# Reading a minibinder interface on an anti-anti-sigma factor

A phenylalanine sits in a loop of this Saccharothrix anti-anti-sigma factor, offering a flat aromatic ring to any partner. Around it lie acidic loop residues and a helix bearing both basic and hydrophobic side chains. Our binder has 67 residues and meets this site with two helices. Every structure and binding effect here comes from prediction, and none from measurement.

The target: MNGVPEQHSPLSTRCRCEVRQGNARACIAVTGEIDLSNAEELARVVVDALRVHRPQRLRLDLDGVTFLGAAGARALLQGRIEADREGCALEIGSAGTRVEKVLALCGVRADPLPSGVRSGSV

The starting binder: SELDEARREYERERDEILDEMEEIVKNAGEMSVREVERKMAEKMREMDELHLRYKRLRAELELAEAQ

Computed backbone of the complex, before any changes:
Amino acid sequence: MNGVPEQHSPLSTRCRCEVRQGNARACIAVTGEIDLSNAEELARVVVDALRVHRPQRLRLDLDGVTFLGAAGARALLQGRIEADREGCALEIGSAGTRVEKVLALCGVRADPLPSGVRSGSV
Amino acid sequence: SELDEARREYERERDEILDEMEEIVKNAGEMSVREVERKMAEKMREMDELHLRYKRLRAELELAEAQ
Repeated sequence: MNGVPEQHSPLSTRCRCEVRQGNARACIAVTGEIDLSNAEELARVVVDALRVHRPQRLRLDLDGVTFLGAAGARALLQGRIEADREGCALEIGSAGTRVEKVLALCGVRADPLPSGVRSGSV
Repeated sequence: SELDEARREYERERDEILDEMEEIVKNAGEMSVREVERKMAEKMREMDELHLRYKRLRAELELAEAQ
């Protein structure tokens, strides 16, 4: 328990990186609300982790996220693009029920939506 | 409390928007790809605006309680 009180707003991130058998693996735990006011900050945190740690795998734990809007979904998609460019496997961890719906509907999850509803690119 | 009531009201409206988005996906076979994208973008915009309004109300109520 990291002692987080009831979360109503600001974005909080904690990044951990471990090296195992020469392979760097990073995890970013995200808490709070991801909206227009802070989506750029989230994107920067992801890019910074990729650049500083050069991990082979990066996991984003979204268990603490209480809201994910369009800007947040876009930031996650951009993070995946940047991870691919760096040769890093980006994994989006589990999230609450409502955030999971947004992740699915916006195309952030690996499972594709029906072909007529592809992409959270908007 | 007023804060709890505001949060519950926000969550109800948010869930309604999410339900509407799921309905758009369920009916996607009856619409063009462009029309589905437009409707989803509209709902995402509505959800973002609802959340911003809630954040403002929440901040106002928190200030009032601090007094």

Substitutions always belong to the binder. Each mutant is compared with the working design, the best so far, which changes only when a mutant is adopted.

## 1. R7F+M21V

What does R7F+M21V do to helix 1? The mutant is predicted to bind far worse. Binder R7 has no steady partner, while M21 rests against target L105. Valine is shorter and less suited to a helix, so it may fail to reach that leucine, but the mutant has no reliable placement in which to check.

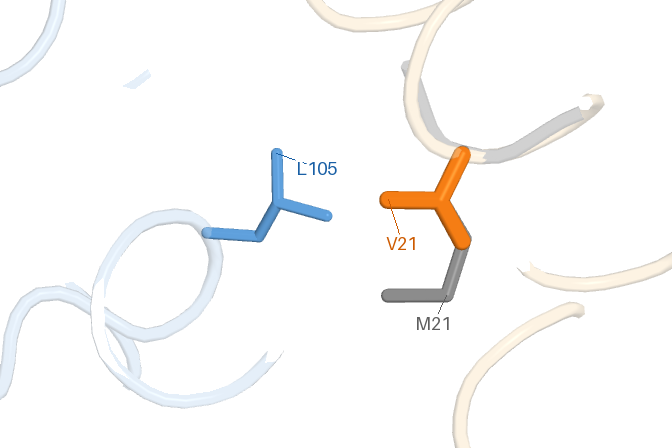
M21V overlaid on the earlier pose near target L105, with the old side chain gray, the new one orange and target residues blue. Only one of the repeated predictions is pictured each time, with dashes for its possible hydrogen bonds; only those that persist from model to model count as bonds in the text.

## 2. E37L+D48G

And E37L+D48G, in helix 2? Computed binding goes down. Position 37 scarcely meets the target either way. D48, however, hydrogen-bonds to the backbone of target A70, whereas glycine only grazes target F67. Losing that bond and loosening the helix could outweigh the polar contacts gained elsewhere.

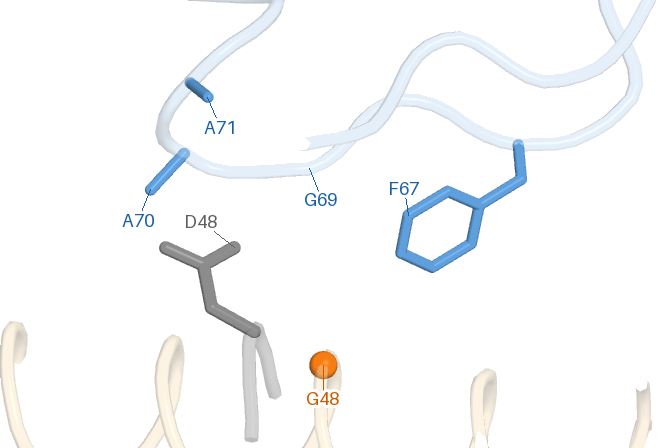
D48G beside target F67, G69, A70 and A71.

## 3. M47H+D48E

How does M47H+D48E fare? It comes out far ahead in the prediction and becomes the working design. H47 lies against target F67, as methionine did. The longer E48 keeps the bond to target A70, adds one to the backbone of L36, and touches D35 and L36. Extra reach is a plausible explanation, though histidine may share the credit.

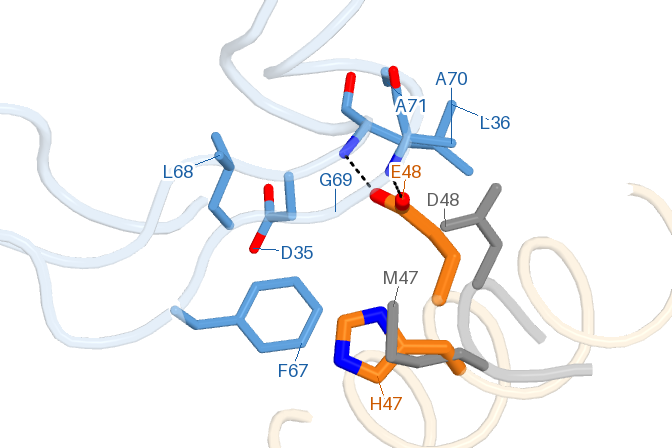
M47H and D48E among target D35, L36, F67 and A70.

## 4. M40W+H51M

What should we expect of M40W+H51M? Predicted affinity falls sharply, and no convincing complex emerges. Binder M40 normally touches target L105, and H51 sits against target E33 and F67. Tryptophan may crowd the first spot, while methionine offers the second neither a ring nor a hydrogen-bond donor.

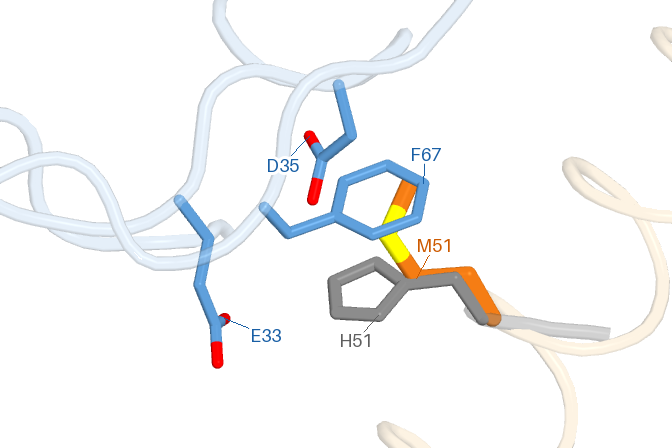
H51M overlaid on the earlier pose by target E33, D35 and F67.

## 5. R14E+M44L

Where does R14E+M44L take us? It is expected to enhance affinity, so we adopt it. Binder R14 held a positive charge close to target R98; glutamate turns that likely repulsion into a salt bridge. Meanwhile, L44 keeps methionine's contact with target C106 and trades L105 for A70. The charge reversal is an appealing cause, but it is not tested alone.

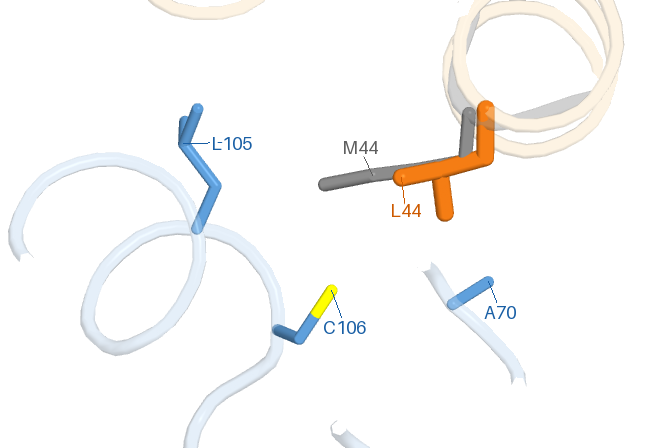
M44L near target A70, L105 and C106.

## 6. L18Y+H51M

What happens with L18Y+H51M? This mutant is predicted to bind much worse. Binder L18 nestles against target R98 and K101. Tyrosine bonds to the R98 backbone and reaches V102 and L105, while M51 leaves target E33 for D35 and G69, still touching F67. The whole binder shifts, and its E14 and E22 lose contacts, so the new interactions seem to come at the expense of established ones.

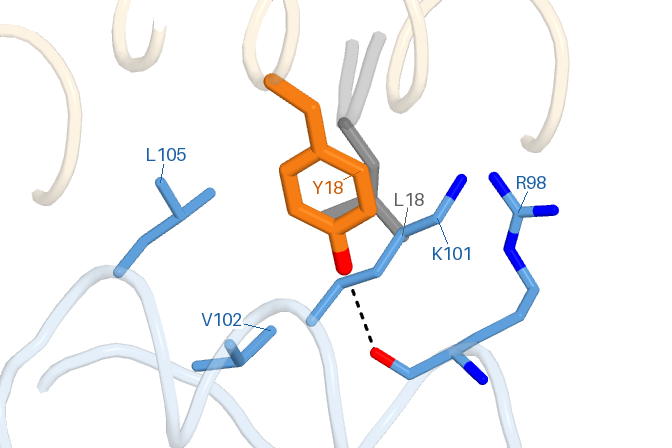
L18Y among target R98, K101, V102 and L105.

## 7. Y10F+V25K+E48K

How about Y10F+V25K+E48K? Computed binding goes up, and all three substitutions enter the working design. F10 settles against target F67 and K25 against target L105, which their predecessors only brushed. Lysine's long carbon chain can serve as a hydrophobic surface.

K48 gives up glutamate's contacts with target G69 and A70, so those are evidently dispensable here. Binder E14 loses its salt bridge to target R98 but gains contact with F67, and binder H51 now hydrogen-bonds to target E33 and D35. The gain may be spread across the interface.

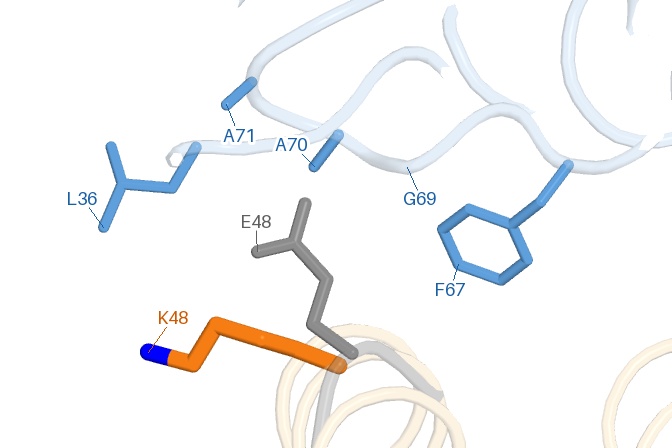
E48K near target L36, F67, G69 and A70.

## 8. D15L+H51D

What follows from D15L+H51D? A steep drop in predicted binding, with no dependable pose. Leucine cannot maintain binder D15's salt bridge to target R98. Aspartate at 51 would put a negative charge beside target E33 and D35, where histidine supplied hydrogen bonds. Either could account for the loss.

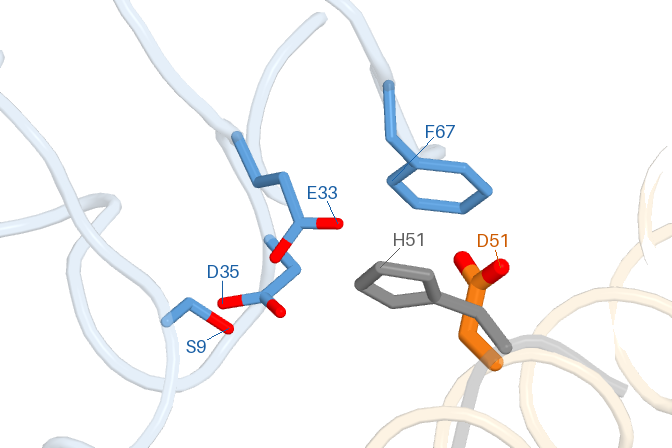
H51D overlaid on the earlier pose by target S9, E33, D35 and F67.

## 9. D15Q+M21T+K55H

Where does D15Q+M21T+K55H land? Far behind in the prediction, its placement unresolved. Glutamine removes the charge facing target R98, and threonine shortens the side chain facing L105. Binder K55 forms a salt bridge with target D35 and a hydrogen bond with S9, a job for which the shorter, mostly neutral histidine seems poorly equipped.

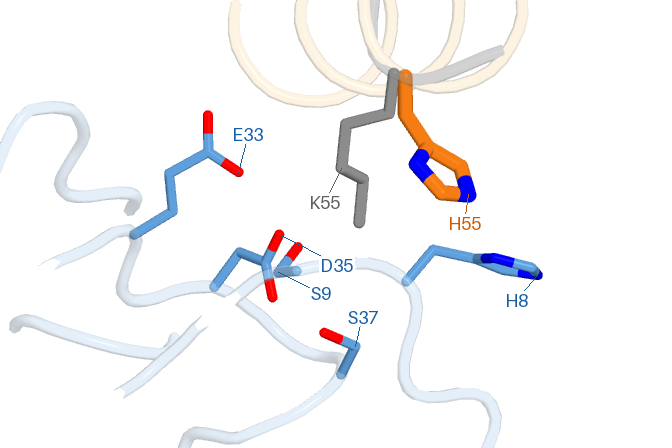
K55H overlaid on the earlier pose by target S9, D35 and S37.

## 10. E22N+L44G

What is the effect of E22N+L44G? It is expected to reduce affinity. Binder E22 lies along target K101 and L105, pairing with the lysine's charge; asparagine merely skims L105. Glycine at 44 abandons target A70 and may also make helix 2 less stable. This mutant alone cannot separate the two effects.

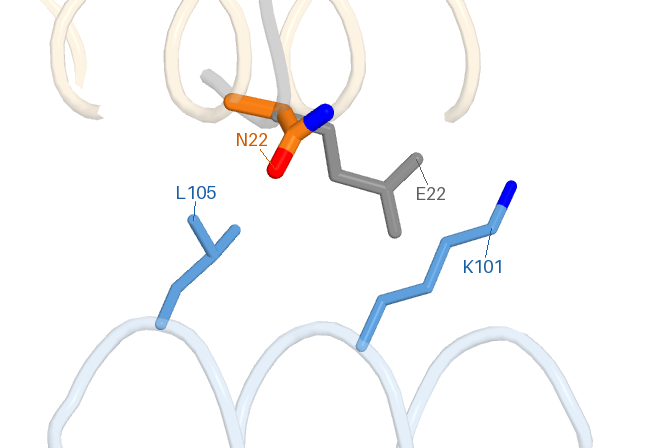
E22N beside target K101 and L105.

## 11. L44I+H51N

Now, what of L44I+H51N? Computed binding plunges, and the complex becomes uncertain. Isoleucine branches closer to the backbone than leucine, which may alter the fit against target A70. Asparagine can donate hydrogen bonds, but lacks the ring that binder H51 lays against target F67. Polarity alone may be insufficient there.

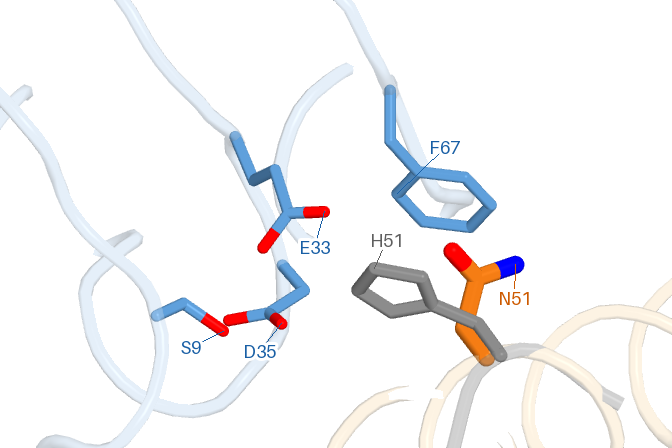
H51N overlaid on the earlier pose by target S9, E33, D35 and F67.

## 12. E14H+H47L+R58K

How does E14H+H47L+R58K compare? It is predicted to bind far worse and finds no trustworthy pose. Binder E14 touches target F67 and R98, H47 also touches F67, and R58 pairs with target E33. The mutant removes an acid, a ring and some of arginine's reach together, leaving the cause open.

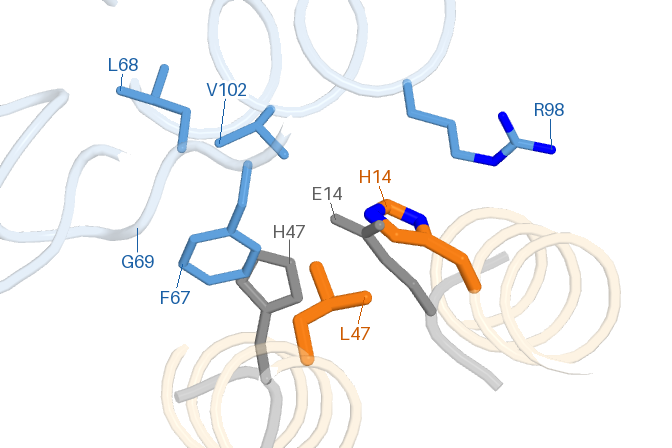
E14H and H47L near target F67, R98 and V102.

## 13. M21I+K55H

What do we get from M21I+K55H? A large loss of predicted affinity, with no settled placement. Isoleucine stays hydrophobic but may not reach target L105 as flexible methionine does. Histidine probably weakens the link to target D35 and S9. Mutant 9 changed both positions too, so it cannot help us tell them apart.

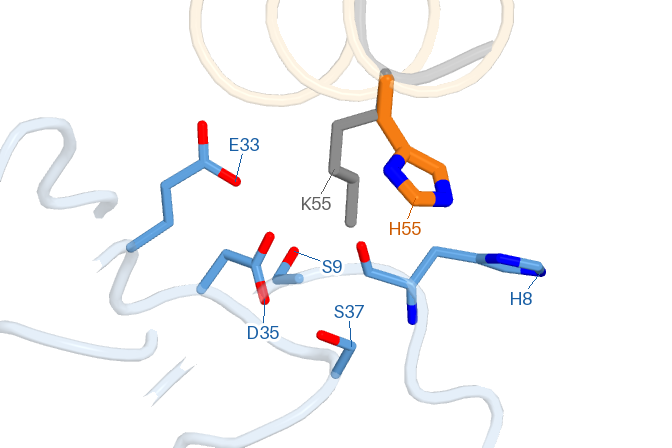
K55H overlaid on the earlier pose near target H8, S9 and D35.

## 14. E11D+L44M

What difference does E11D+L44M make? Computed binding is essentially unchanged, and we keep the working design. D11 stays against target R98 and adds a salt bridge; M44 keeps target A70 and adds C106. The extra contacts bring no evident benefit, though both positions appear to allow some latitude.

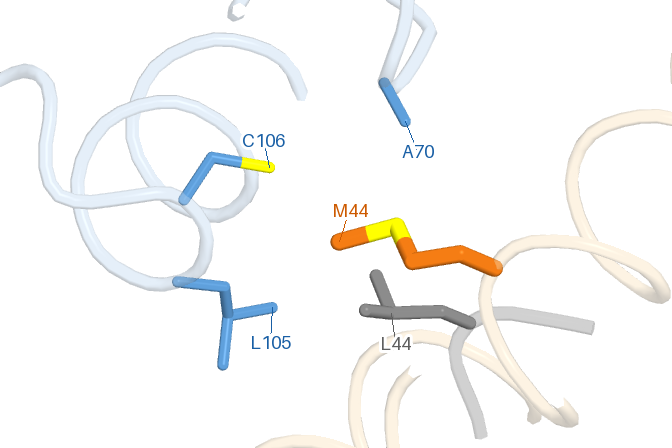
L44M near target A70, L105 and C106.

## 15. K25I+H51K

How does the prediction treat K25I+H51K? The mutant comes out far behind, without a credible pose. Isoleucine shortens the side chain meeting target L105. Lysine at 51 might seem a natural partner for target E33 and D35, but it lacks histidine's compact, flat shape next to F67. Complementary charge does not rescue this pair of substitutions.

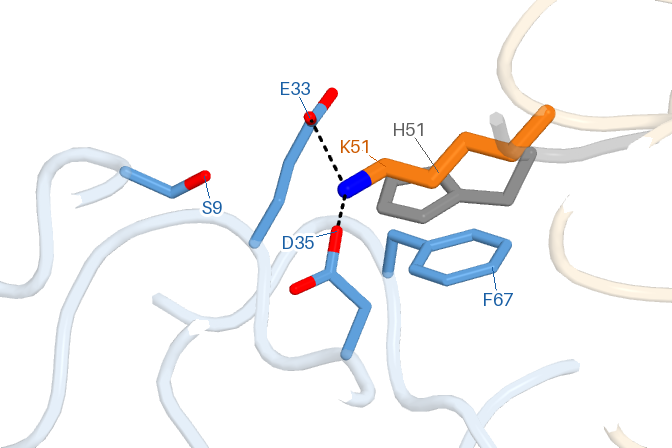
H51K near target S9, E33, D35 and F67.

## 16. E11D+E14I+K25Y

What comes of E11D+E14I+K25Y? It is expected to reduce affinity greatly. D11 again pairs with target R98, and Y25 keeps target L105 while bonding to its backbone. But I14 hardly reaches target F67 or R98, and binder H51 loses its bond to target D35. Since E11D was tolerated in mutant 14, the withdrawal at position 14 is a reasonable suspect.

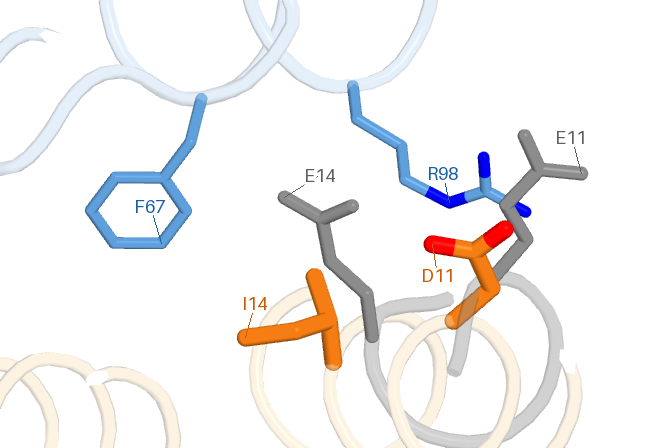
E11D and E14I beside target F67 and R98.

## 17. E22L+L44Y

And if we make E22L+L44Y? Predicted binding stays about level, so neither is adopted. L22 still covers target K101 and L105, without the salt bridge. Y44 keeps target A70, adds C106 and bonds to the L105 backbone, while binder K25 and M40 lose touch with L105. Gains and losses may cancel.

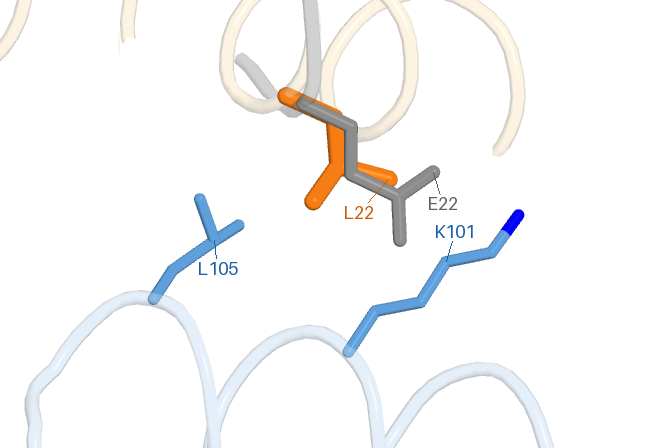
E22L beside target K101 and L105.

## 18. E11Y+E22N

What does E11Y+E22N tell us? Expected affinity hardly moves, and the working design stands. Y11 leans on target R98 as glutamate did. N22 loses the salt bridge and only brushes target K101 and L105. That tolerance suggests that L44G was the costlier substitution in mutant 10.

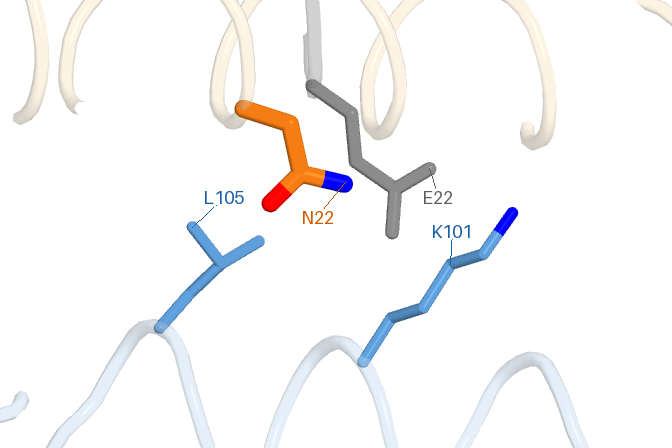
E22N near target K101 and L105.

## 19. E14M+L18F

What is the answer for E14M+L18F? Computed binding goes down a long way. M14 still touches target F67 and R98, but without a negative charge. F18 keeps target R98 and K101 and adds V102, yet binder D19 and E22 lose their hold on K101, and E22 also leaves L105. As with tyrosine in mutant 6, a ring at 18 may displace its neighbors.

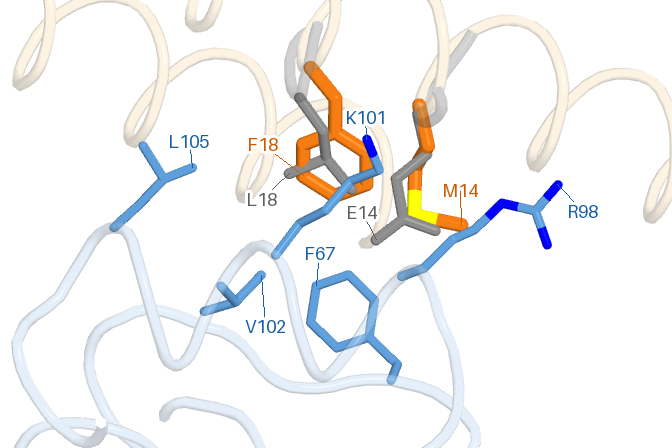
E14M and L18F among target F67, R98, K101, V102 and L105.

## What does this target want?

The best design is mutant 7, which carries Y10F+R14E+V25K+M44L+M47H+D48K relative to the start. It is predicted to bind far better than the starting binder, with a confidently modelled interface.

Its sequence: SELDEARREFEREEDEILDEMEEIKKNAGEMSVREVERKMAEKLREHKELHLRYKRLRAELELAEAQ

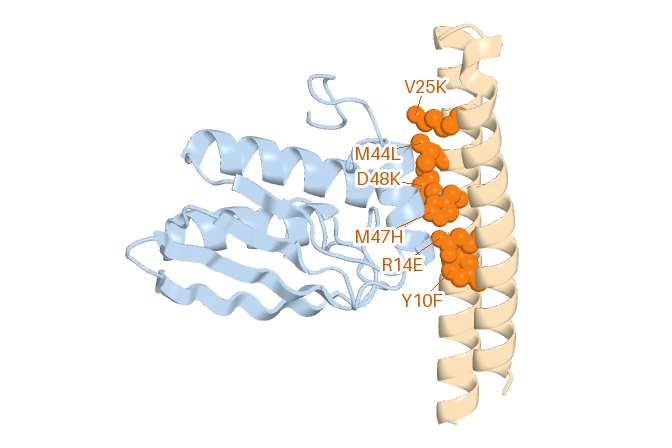
The final complex, with the target pale blue, the binder pale orange and side chains that differ from the start as orange spheres.

Because substitutions always come in groups, the preferences at individual positions are inferences. Around target F67, the predictions favor rings at binder positions 10, 47 and 51. Histidine at 51 also bonds to target E33 and D35, and every mutant replacing it falls far behind. Binder K55 and R58 supply long, positive side chains for the same acidic patch.

Facing target R98 and K101, the predictions favor acids at binder 14, 15 and 19, with leucine at 18. Target L105 is met by the long, flexible M21, K25 and M40 of the binder. Binder position 44, opposite target A70, accepts leucine and, in the combinations tried, methionine or tyrosine. Positions 11 and 22 appear forgiving, and 48 need not contact the target steadily.

The predictions argue against replacing H51 or E14, and against aromatic bulk at 18, tryptophan at 40, β-branched residues at 21, histidine at 55 and glycine at 44 or 48. They favor designs that cover F67 and L105 while matching the charges nearby, with no single side chain gaining contacts at its neighbors' expense.